Mutating a helical minibinder against the archaeal protein Alba

The target was Alba, an archaeal DNA- and RNA-binding protein: MQETKKNTENRVRKPMDENVIYVGIKPFTNYVMALITMIARKKKEIKVIARGKFISKAVDIVEVAKNRFSSEENRIEIINIKTDSEKFIQRGENGREREITVSVIEITVKKKNE

The starting design was a minibinder of 77 residues: SREEELRRILRPFVDLAREKGLDPREALREAIADAAGDPVAFDEEDEDEEEAWVAAFEELFGEEGRDVLREALRELQ

Backbone model:
């Protein structure tokens, strides 16, 4: 969608992508387990994605995983951080609609090859 | 070894769960079930519930993890 946009607009399966974690209301420990499990089982990059109030939670999850669950054999590293904005419609008082913009973060991590 | 790696994961996880005000046993159970993506491996109403999610943990971390997990669970009473 970003760089090779022409054939990527059918990313409707992104929420079901095995290499992506969407941070929300689940317990913090669930997200940490998911991340370390993906790192241990996969050779691919993992993306941790969050919106609005969950952005700080996503950063915390990644930092906890990196600092408390890394080892010399399974060193977790952040290789990219990308921010974006998304718009959605919020219904206000009297049924009037307005657009609201929320911030988005995408943190890319992988297992270091060493 | 796989066993050492699993102990390295379980101890910090238990500590983290306690820091977040969660019961470590329940937090571990929920996190394993969520990560495995298939809750058919455990039933919260059954006394053999521990065996079901131990199997889910084994699926995630291999056979060596089973004994390590059971030892950790006994200590988390």
């Amino acid at each position: 969608m970003q760089e090779t946009k022409k054939n990527t607009e059918n990313r409707v399966r992104k929420p079901m992508d095995e290499n992506v974690i969407y941070v929300g209301i689940k317990p913090f420990t669930n997200y940490v387990m998911a991340l370390i499990t993906m790192i241990a089982r996969k050779k691919k990059e993992i993306k941790v994605i969050a919106r609005g109030k969950f952005i700080s939670k996503a950063v915390d999850i990644v930092e906890v995983a990196k600092n408390r669950f890394s080892s010399e054999e399974n060193r977790i590293e952040i290789i990219n951080i990308k921010t974006d904005s998304e718009k959605f419609i919020q219904r206000g008082e009297n049924g009037r609609e307005r657009e609201i913009t929320v911030s988005v973060i995408e943190i890319t991590v992988k297992k270091k090859n060493e | 070894s796989r066993e050492e790696e699993l102990r390295r994961i379980l101890r910090p996880f238990v500590d983290l769960a306690r820091e977040k005000g969660l019961d470590p046993r329940e937090a571990l159970r929920e996190a394993i079930a969520d990560a495995a993506g298939d809750p058919v491996a455990f039933d919260e109403e059954d006394e053999d519930e521990e065996e079901a999610w131990v199997a889910a943990f084994e699926e995630l971390f291999g056979e060596e993890g089973r004994d390590v997990l059971r030892e950790a669970l006994r200590e988390l009473q």

The site on Alba was largely helical. Its nonpolar center included Phe28, Val32, Met33, Ile36, Val64 and Phe69, with Lys26, Thr29, Asn30, Arg68 and Ser71 among its polar neighbors. The starting binder covered it with helices 1 and 2. All structures and outcomes here were predictions, with no affinity measurements behind them.

1. The first variant combined R8Y and I32Y. In helix 1, Arg8 had rested against target Ser71; in helix 2, Ile32 had grazed target Met33. Predicted binding was weaker, and the starting design remained the running best. The variant could not be placed reliably on Alba, so no contacts explained the loss.

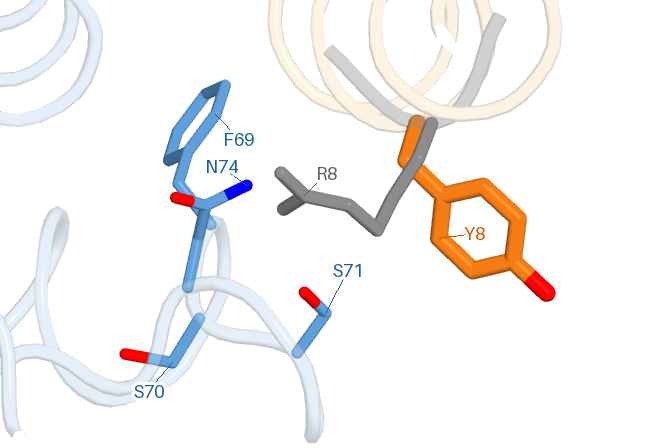
R8Y is overlaid on the earlier pose near target Phe69, Ser70, Ser71 and Asn74, with the old side chain gray, the new one orange and target residues blue. Only one of the repeated predictions is pictured each time, with dashes for its possible hydrogen bonds; the description keeps to bonds found in a majority of the models.

2. A31I and A35T enlarged two alanines in helix 2. Ala31 had sat against target Asn30 and Met33, while Ala35 had just reached target Met33 and Thr37. The variant was far inferior by the score. No dependable pose emerged, but the two β-branched side chains may have crowded the interface or destabilized the helix.

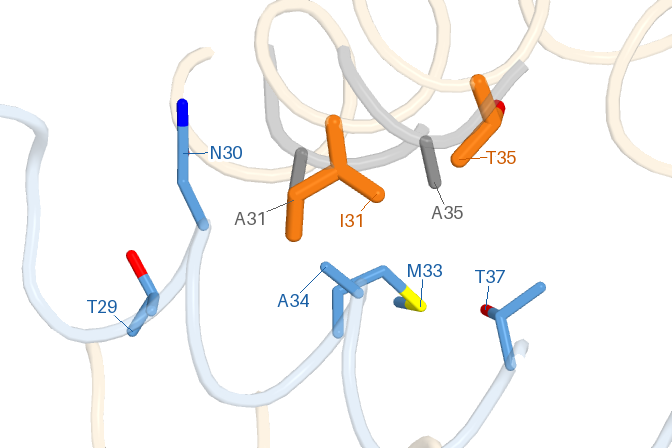
A31I and A35T are overlaid on the earlier pose near target Asn30, Met33 and Thr37.

3. P12N and D15E altered helix 1, where Pro12 had leaned on target Phe69 and Asp15 had scarcely reached target Arg68. Predicted binding was far stronger, and both mutations entered the running best. Asn12 kept the contact with target Phe69 and hydrogen-bonded to the backbone of target Arg68, whose side chain formed a salt bridge with Glu15. Binder Leu60 also gained contact with target Thr37. Asparagine offers a hydrogen-bond donor that proline lacks, and glutamate reaches farther than aspartate, so either mutation could have helped.

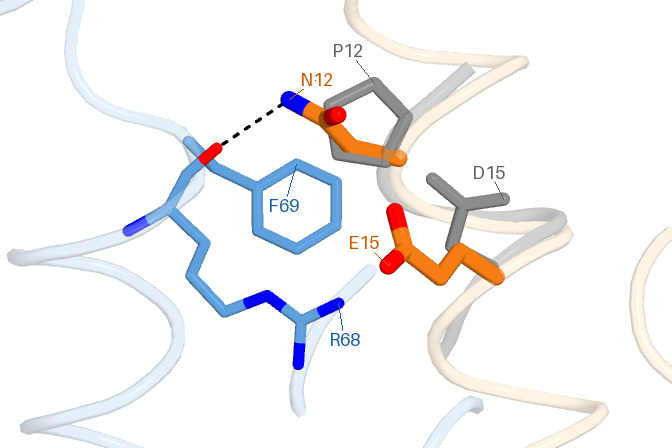
P12N and D15E are shown with target Arg68 and Phe69.

4. E15Q and L16R came next. Glu15 had paired with target Arg68, and Leu16 had nestled among target Phe28, Thr29, Val32, Val64 and Phe69. Predicted binding was far weaker. The variant had no trustworthy pose; a likely cause was the cost of burying a charged arginine in a mostly nonpolar patch.

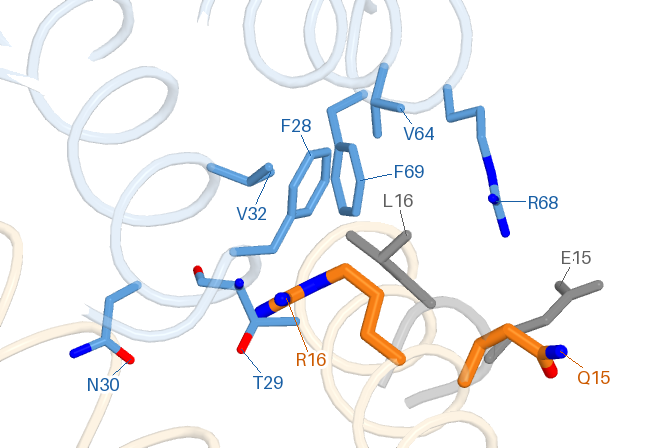
L16R and E15Q are overlaid on the earlier pose near target Phe28, Val32, Val64, Arg68 and Phe69.

5. E30M and A31L made helix 2 more hydrophobic. Glu30 had brushed target Pro27 and Asn30, and Ala31 had lain against target Asn30 and Met33. By the score, the result was far inferior. Met30 contacted target Pro27 and made a backbone hydrogen bond to target Asn30, while Leu31 kept alanine's partners. Other contacts formed too, but binder Phe13 lost target Phe69 and binder Leu60 lost target Thr37. The added bulk may have disturbed the neighboring helices' fit.

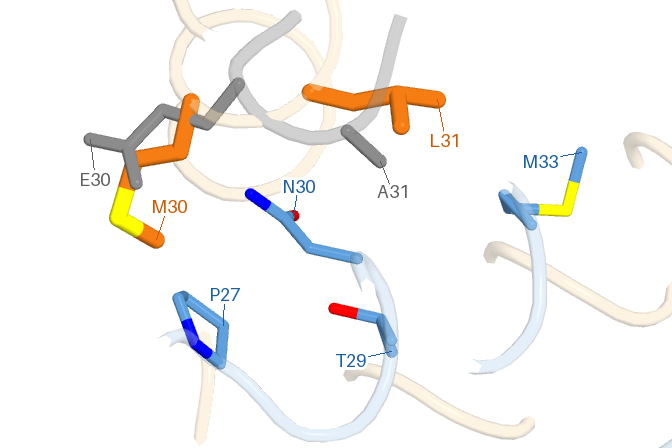
A31L and E30M are shown with target Pro27, Thr29, Asn30 and Met33.

6. L16A and K20S shortened two side chains in helix 1. Leu16 had filled the nonpolar patch, and Lys20 had lain along target Phe28. Predicted binding became far weaker. Ala16 only skimmed target Arg68, and Ser20 hardly reached target Phe28, suggesting that too much hydrophobic surface was left uncovered.

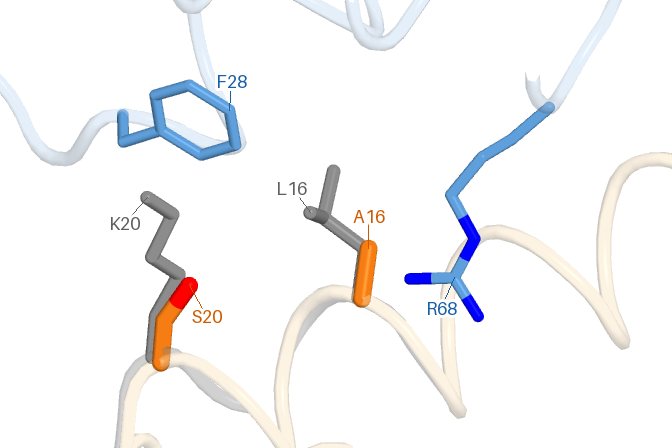
L16A and K20S are shown near target Phe28 and Arg68, with the old binder overlaid on the new pose.

7. E30S was paired with P39V. Glu30 had lightly touched target Pro27 and Asn30; Pro39, in a binder loop, had no lasting contact with Alba. The variant was superior by the score and became the running best. Ser30 hydrogen-bonded to target Asn30, while Val39 found no steady partner. A short polar side chain plausibly suited the nearby amide, although an effect through the loop was also possible.

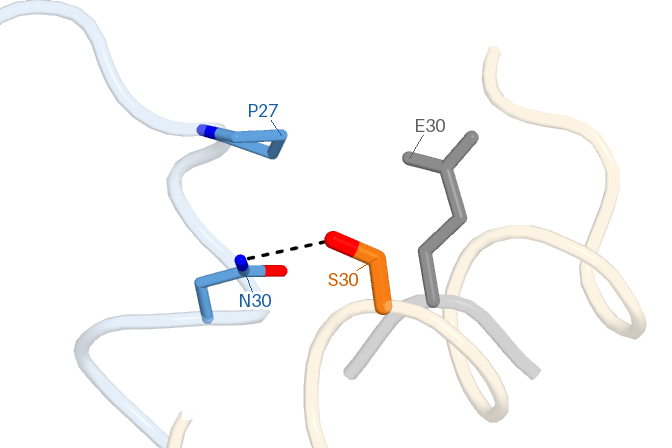
E30S is shown with target Pro27 and Asn30.

8. I9T and F61V reduced two hydrophobic side chains. Ile9 in helix 1 had contacted target Phe69, and Phe61 in helix 3 had covered target Met33 and Thr37. Predicted binding was about the same, and neither mutation was kept. Thr9 still met target Phe69 and Val61 retained target Thr37, though binder Glu5 no longer rested on target Ser71. The remaining packing apparently sufficed.

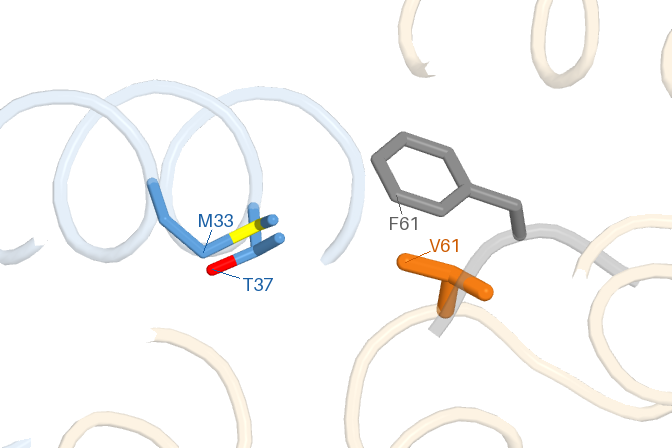
F61V is shown with target Met33 and Thr37.

9. I9M and A17Y both lay in helix 1. Ile9 had touched target Phe69, and Ala17 had grazed target Thr29. This variant proved far inferior by the score. Met9 reached target Ile36 as well as Phe69, and Tyr17 pressed against target Thr29. The binder shifted, gaining some contacts while its Glu5 lost target Ser71 and its Leu16 lost target Val32. Making room for tyrosine may have forced a poorer fit.

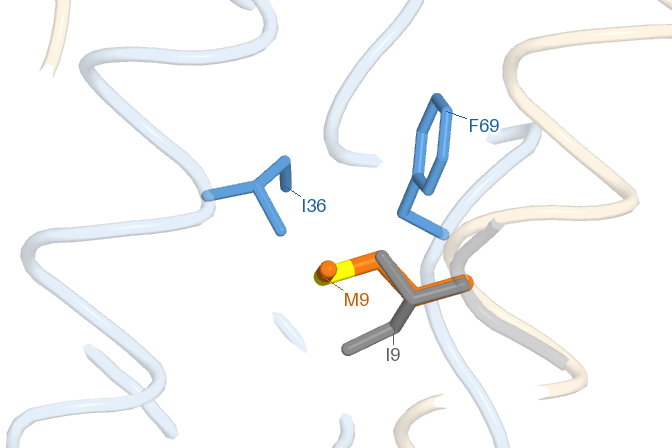
I9M is shown near target Ile36 and Phe69, with the old binder overlaid on the new pose.

10. E15P and L16I replaced the partner of target Arg68 and the leucine in the nonpolar patch. Predicted binding was weaker. Pro15 made no salt bridge, and Ile16 contacted target Phe28, Val64, Arg68 and Phe69 but lost target Thr29 and Val32. Binder Lys20 gained a salt bridge to target Asp60, while packing was lost elsewhere. Proline may have distorted the helix, and isoleucine's branching may have fitted the patch less well.

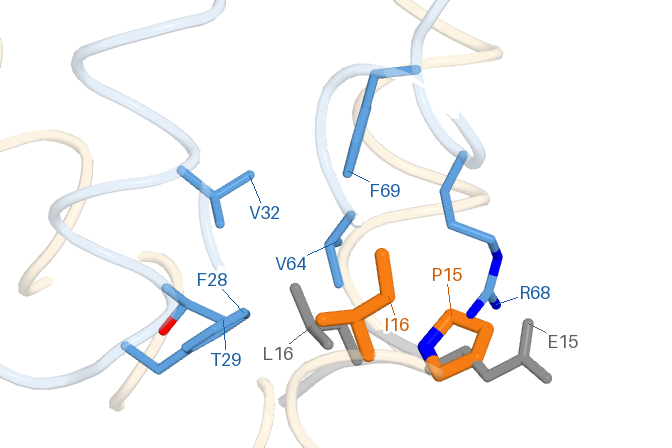
L16I and E15P are shown with target Phe28, Thr29, Val32, Val64, Arg68 and Phe69.

11. E15K and E59K reversed two charges. Glu15 had paired with target Arg68, and Glu59 in helix 3 had just reached target Arg41. The variant was roughly level by the score, so the running best stood. Lys15 only brushed target Arg68, and Lys59 had no stable contact. The salt bridge seemed to contribute little, as is common for ion pairs exposed to water.

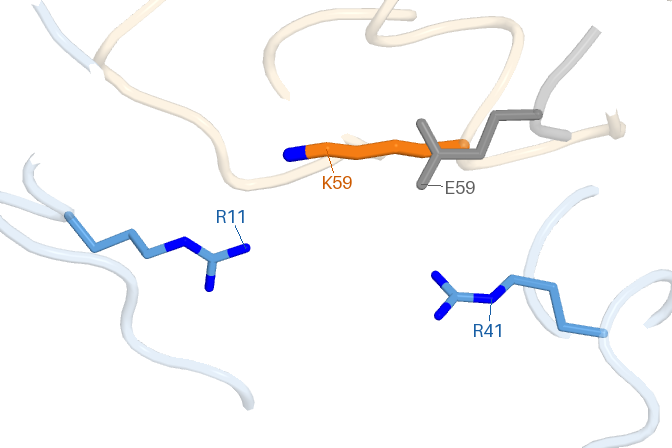
E59K is shown with target Arg11 and Arg41.

12. I9W and E15D changed the binder residues that had met target Phe69 and Arg68, respectively. The pair was inferior by the score. Trp9 contacted target Ile36 and Phe69, Asp15 lost the salt bridge, and binder Glu5 lost its packing against target Ser71. Since the bridge had seemed dispensable in variant 11, the bulky tryptophan was the likelier cause.

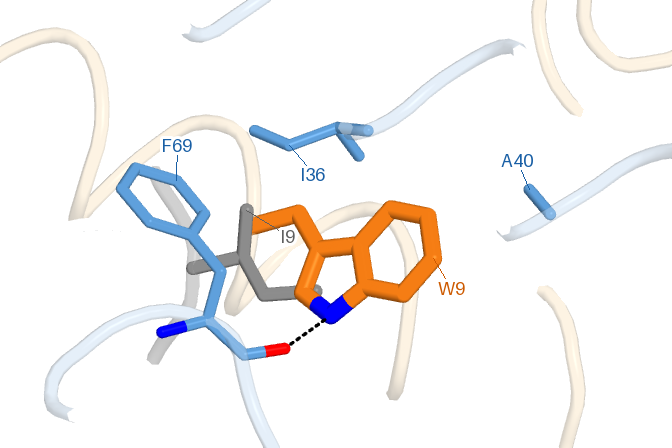
I9W is shown with target Ile36, Ala40 and Phe69.

13. A31H was combined with E59D. Ala31 had sat against target Asn30 and Met33, and Glu59 had skimmed target Arg41. Predicted binding was far weaker. His31 touched target Met33 and hydrogen-bonded to target Thr37, and Asp59 made a backbone hydrogen bond to target Arg41. However, binder Phe61 lost target Met33. The new bonds probably could not repay the cost of accommodating a ring at position 31.

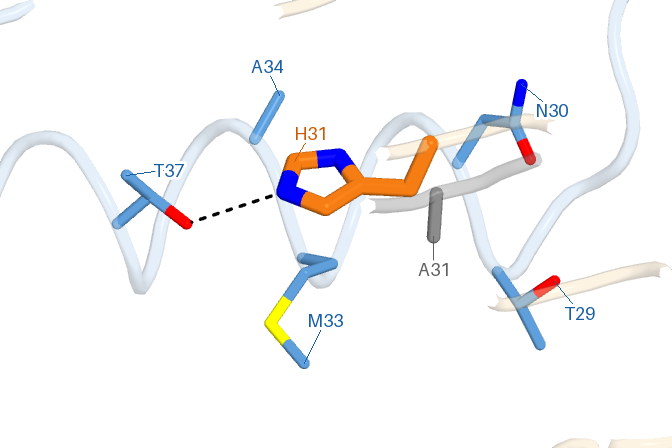
A31H is shown with target Asn30, Met33 and Thr37.

14. I32L and W53M altered helices 2 and 3. Ile32 had only grazed target Met33, and Trp53 had no persistent contact with Alba. Predicted binding was stronger, and both mutations joined the running best. Leu32 and Met53 engaged the target no more than their predecessors, so their contacts did not explain the gain. Better packing within the binder was one possibility.

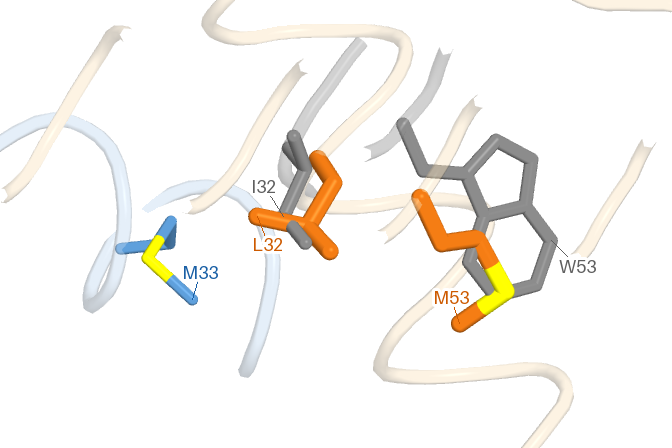
I32L and W53M are shown with target Met33.

15. A35L and D38L introduced two leucines. Ala35 had lightly touched target Arg13, Met33 and Thr37, while the binder's loop residue Asp38 had no steady partner on Alba. The variant was inferior by the score. Leu35 settled against target Met33, Ala34 and Thr37, and Leu38 remained unengaged. Binder Phe61 lost target Met33, and binder Glu15 lost its salt bridge, so the new packing may have displaced a better arrangement.

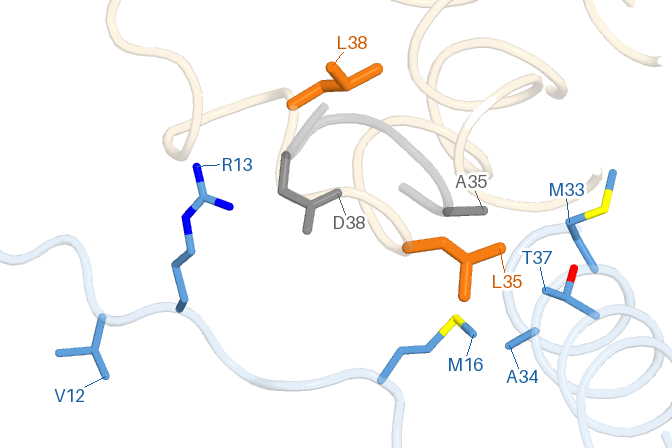
A35L and D38L are shown with target Arg13, Met33, Ala34 and Thr37.

16. E5Q and E15D modified helix 1. Glu5 had hydrogen-bonded to target Ser71 and Asn74 near the like charge of target Glu73, and Glu15 had paired with target Arg68. Predicted binding was essentially unchanged, and the running best stood. Gln5 only grazed target Glu73, as Asp15 did target Arg68. Relief of repulsion may have offset the lost bonds, or these contacts may have mattered little.

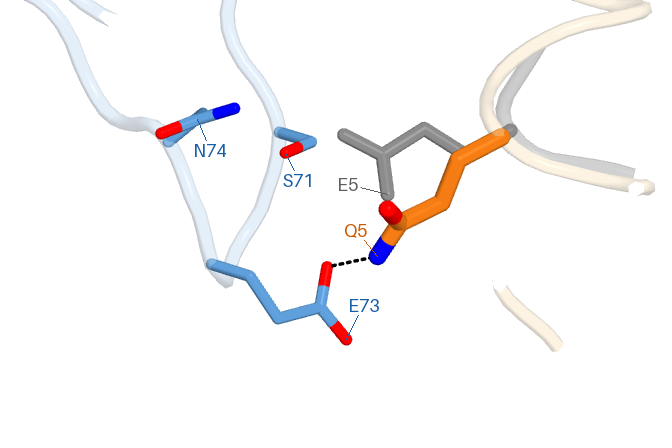
E5Q is shown with target Ser71, Glu73 and Asn74.

17. A31Y and L32T changed neighbors in helix 2. Ala31 had contacted target Asn30 and Met33, with a backbone hydrogen bond to the former, and Leu32 had brushed target Met33. The outcome was far inferior by the score. Tyr31 kept alanine's contacts and hydrogen-bonded to target Thr37, while Thr32 had no steady contact. Binder Glu15 lost its salt bridge and binder Phe61 lost target Met33, again suggesting that bulk at position 31 disturbed the wider interface.

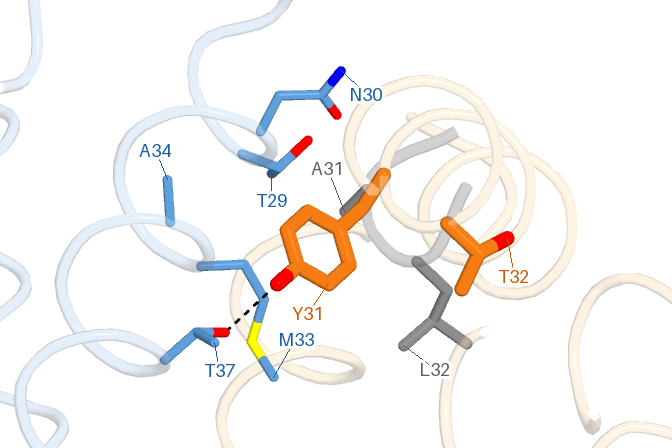
A31Y and L32T are shown with target Asn30, Met33 and Thr37.

18. E44P and E59A removed two negative charges. Glu44, in a binder loop, had no lasting target contact, and Glu59 had scarcely met target Arg41. The variant was comparable by the score and was not kept. Neither new residue engaged Alba steadily, consistent with both positions being peripheral.

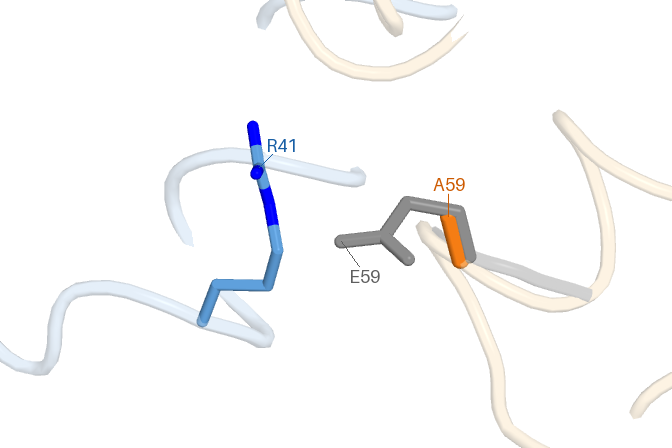
E59A is shown with target Arg41.

19. E59A and L60A trimmed helix 3, where Glu59 had grazed target Arg41 and Leu60 had rested on target Thr37. Predicted binding stayed about the same, leaving the running best in place. Both alanines preserved those contacts, and binder Phe61 exchanged target Met33 for target Ala40. This edge apparently did not need large side chains.

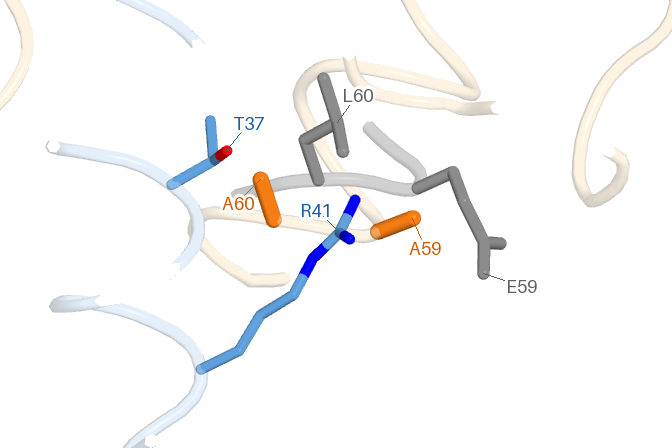
L60A and E59A are shown with target Thr37 and Arg41.

The overall best was variant 14, which carried P12N, D15E, E30S, I32L, P39V and W53M. Its modelled interface was confident, and its predicted binding was far stronger than that of the starting design.

Its sequence was: SREEELRRILRNFVELAREKGLDPREALRSALADAAGDVVAFDEEDEDEEEAMVAAFEELFGEEGRDVLREALRELQ

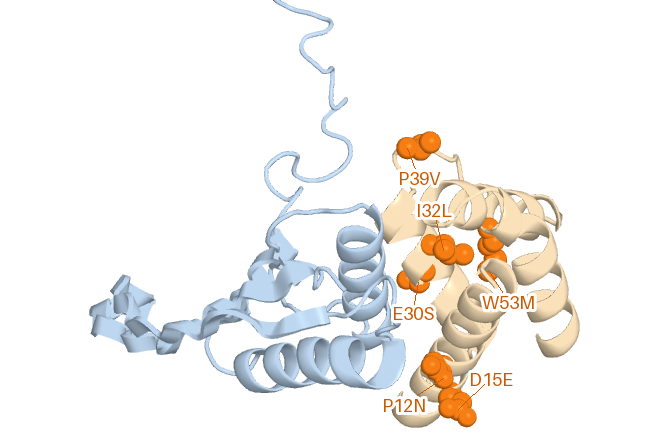
The final complex is shown with Alba pale blue, the binder pale orange and the side chains that differ from the start as orange spheres.

The predictions favored a binder whose helix 1 covered Alba's nonpolar center, with Leu16 in the patch around target Phe28, Val32 and Val64, Phe13 on target Thr29, Met33 and Phe69, and Lys20 along target Phe28. A modest side chain at binder position 9, isoleucine or threonine, sufficed against target Phe69. On helix 2, they favored the small Ala31 against target Asn30 and Met33. Short polar side chains suited the rim, where binder Asn12 bonded to the backbone of target Arg68 and binder Ser30 to target Asn30. Salt bridges from binder Glu19 to target Arg68 and binder Asp34 to target Lys26 were present in both the starting and final designs but were never tested.

The predictions disfavored every variant that enlarged binder Ala31 or replaced binder Leu16, as well as those with bulkier residues at binder positions 9, 17 or 35, even when new contacts formed. Binder positions 5, 15, 44 and 59 to 61 tolerated some substitutions. Because mutations always came in pairs, these assignments remained inferences, but together they favored a close nonpolar fit, edged with hydrogen bonds and free of added bulk near target Met33.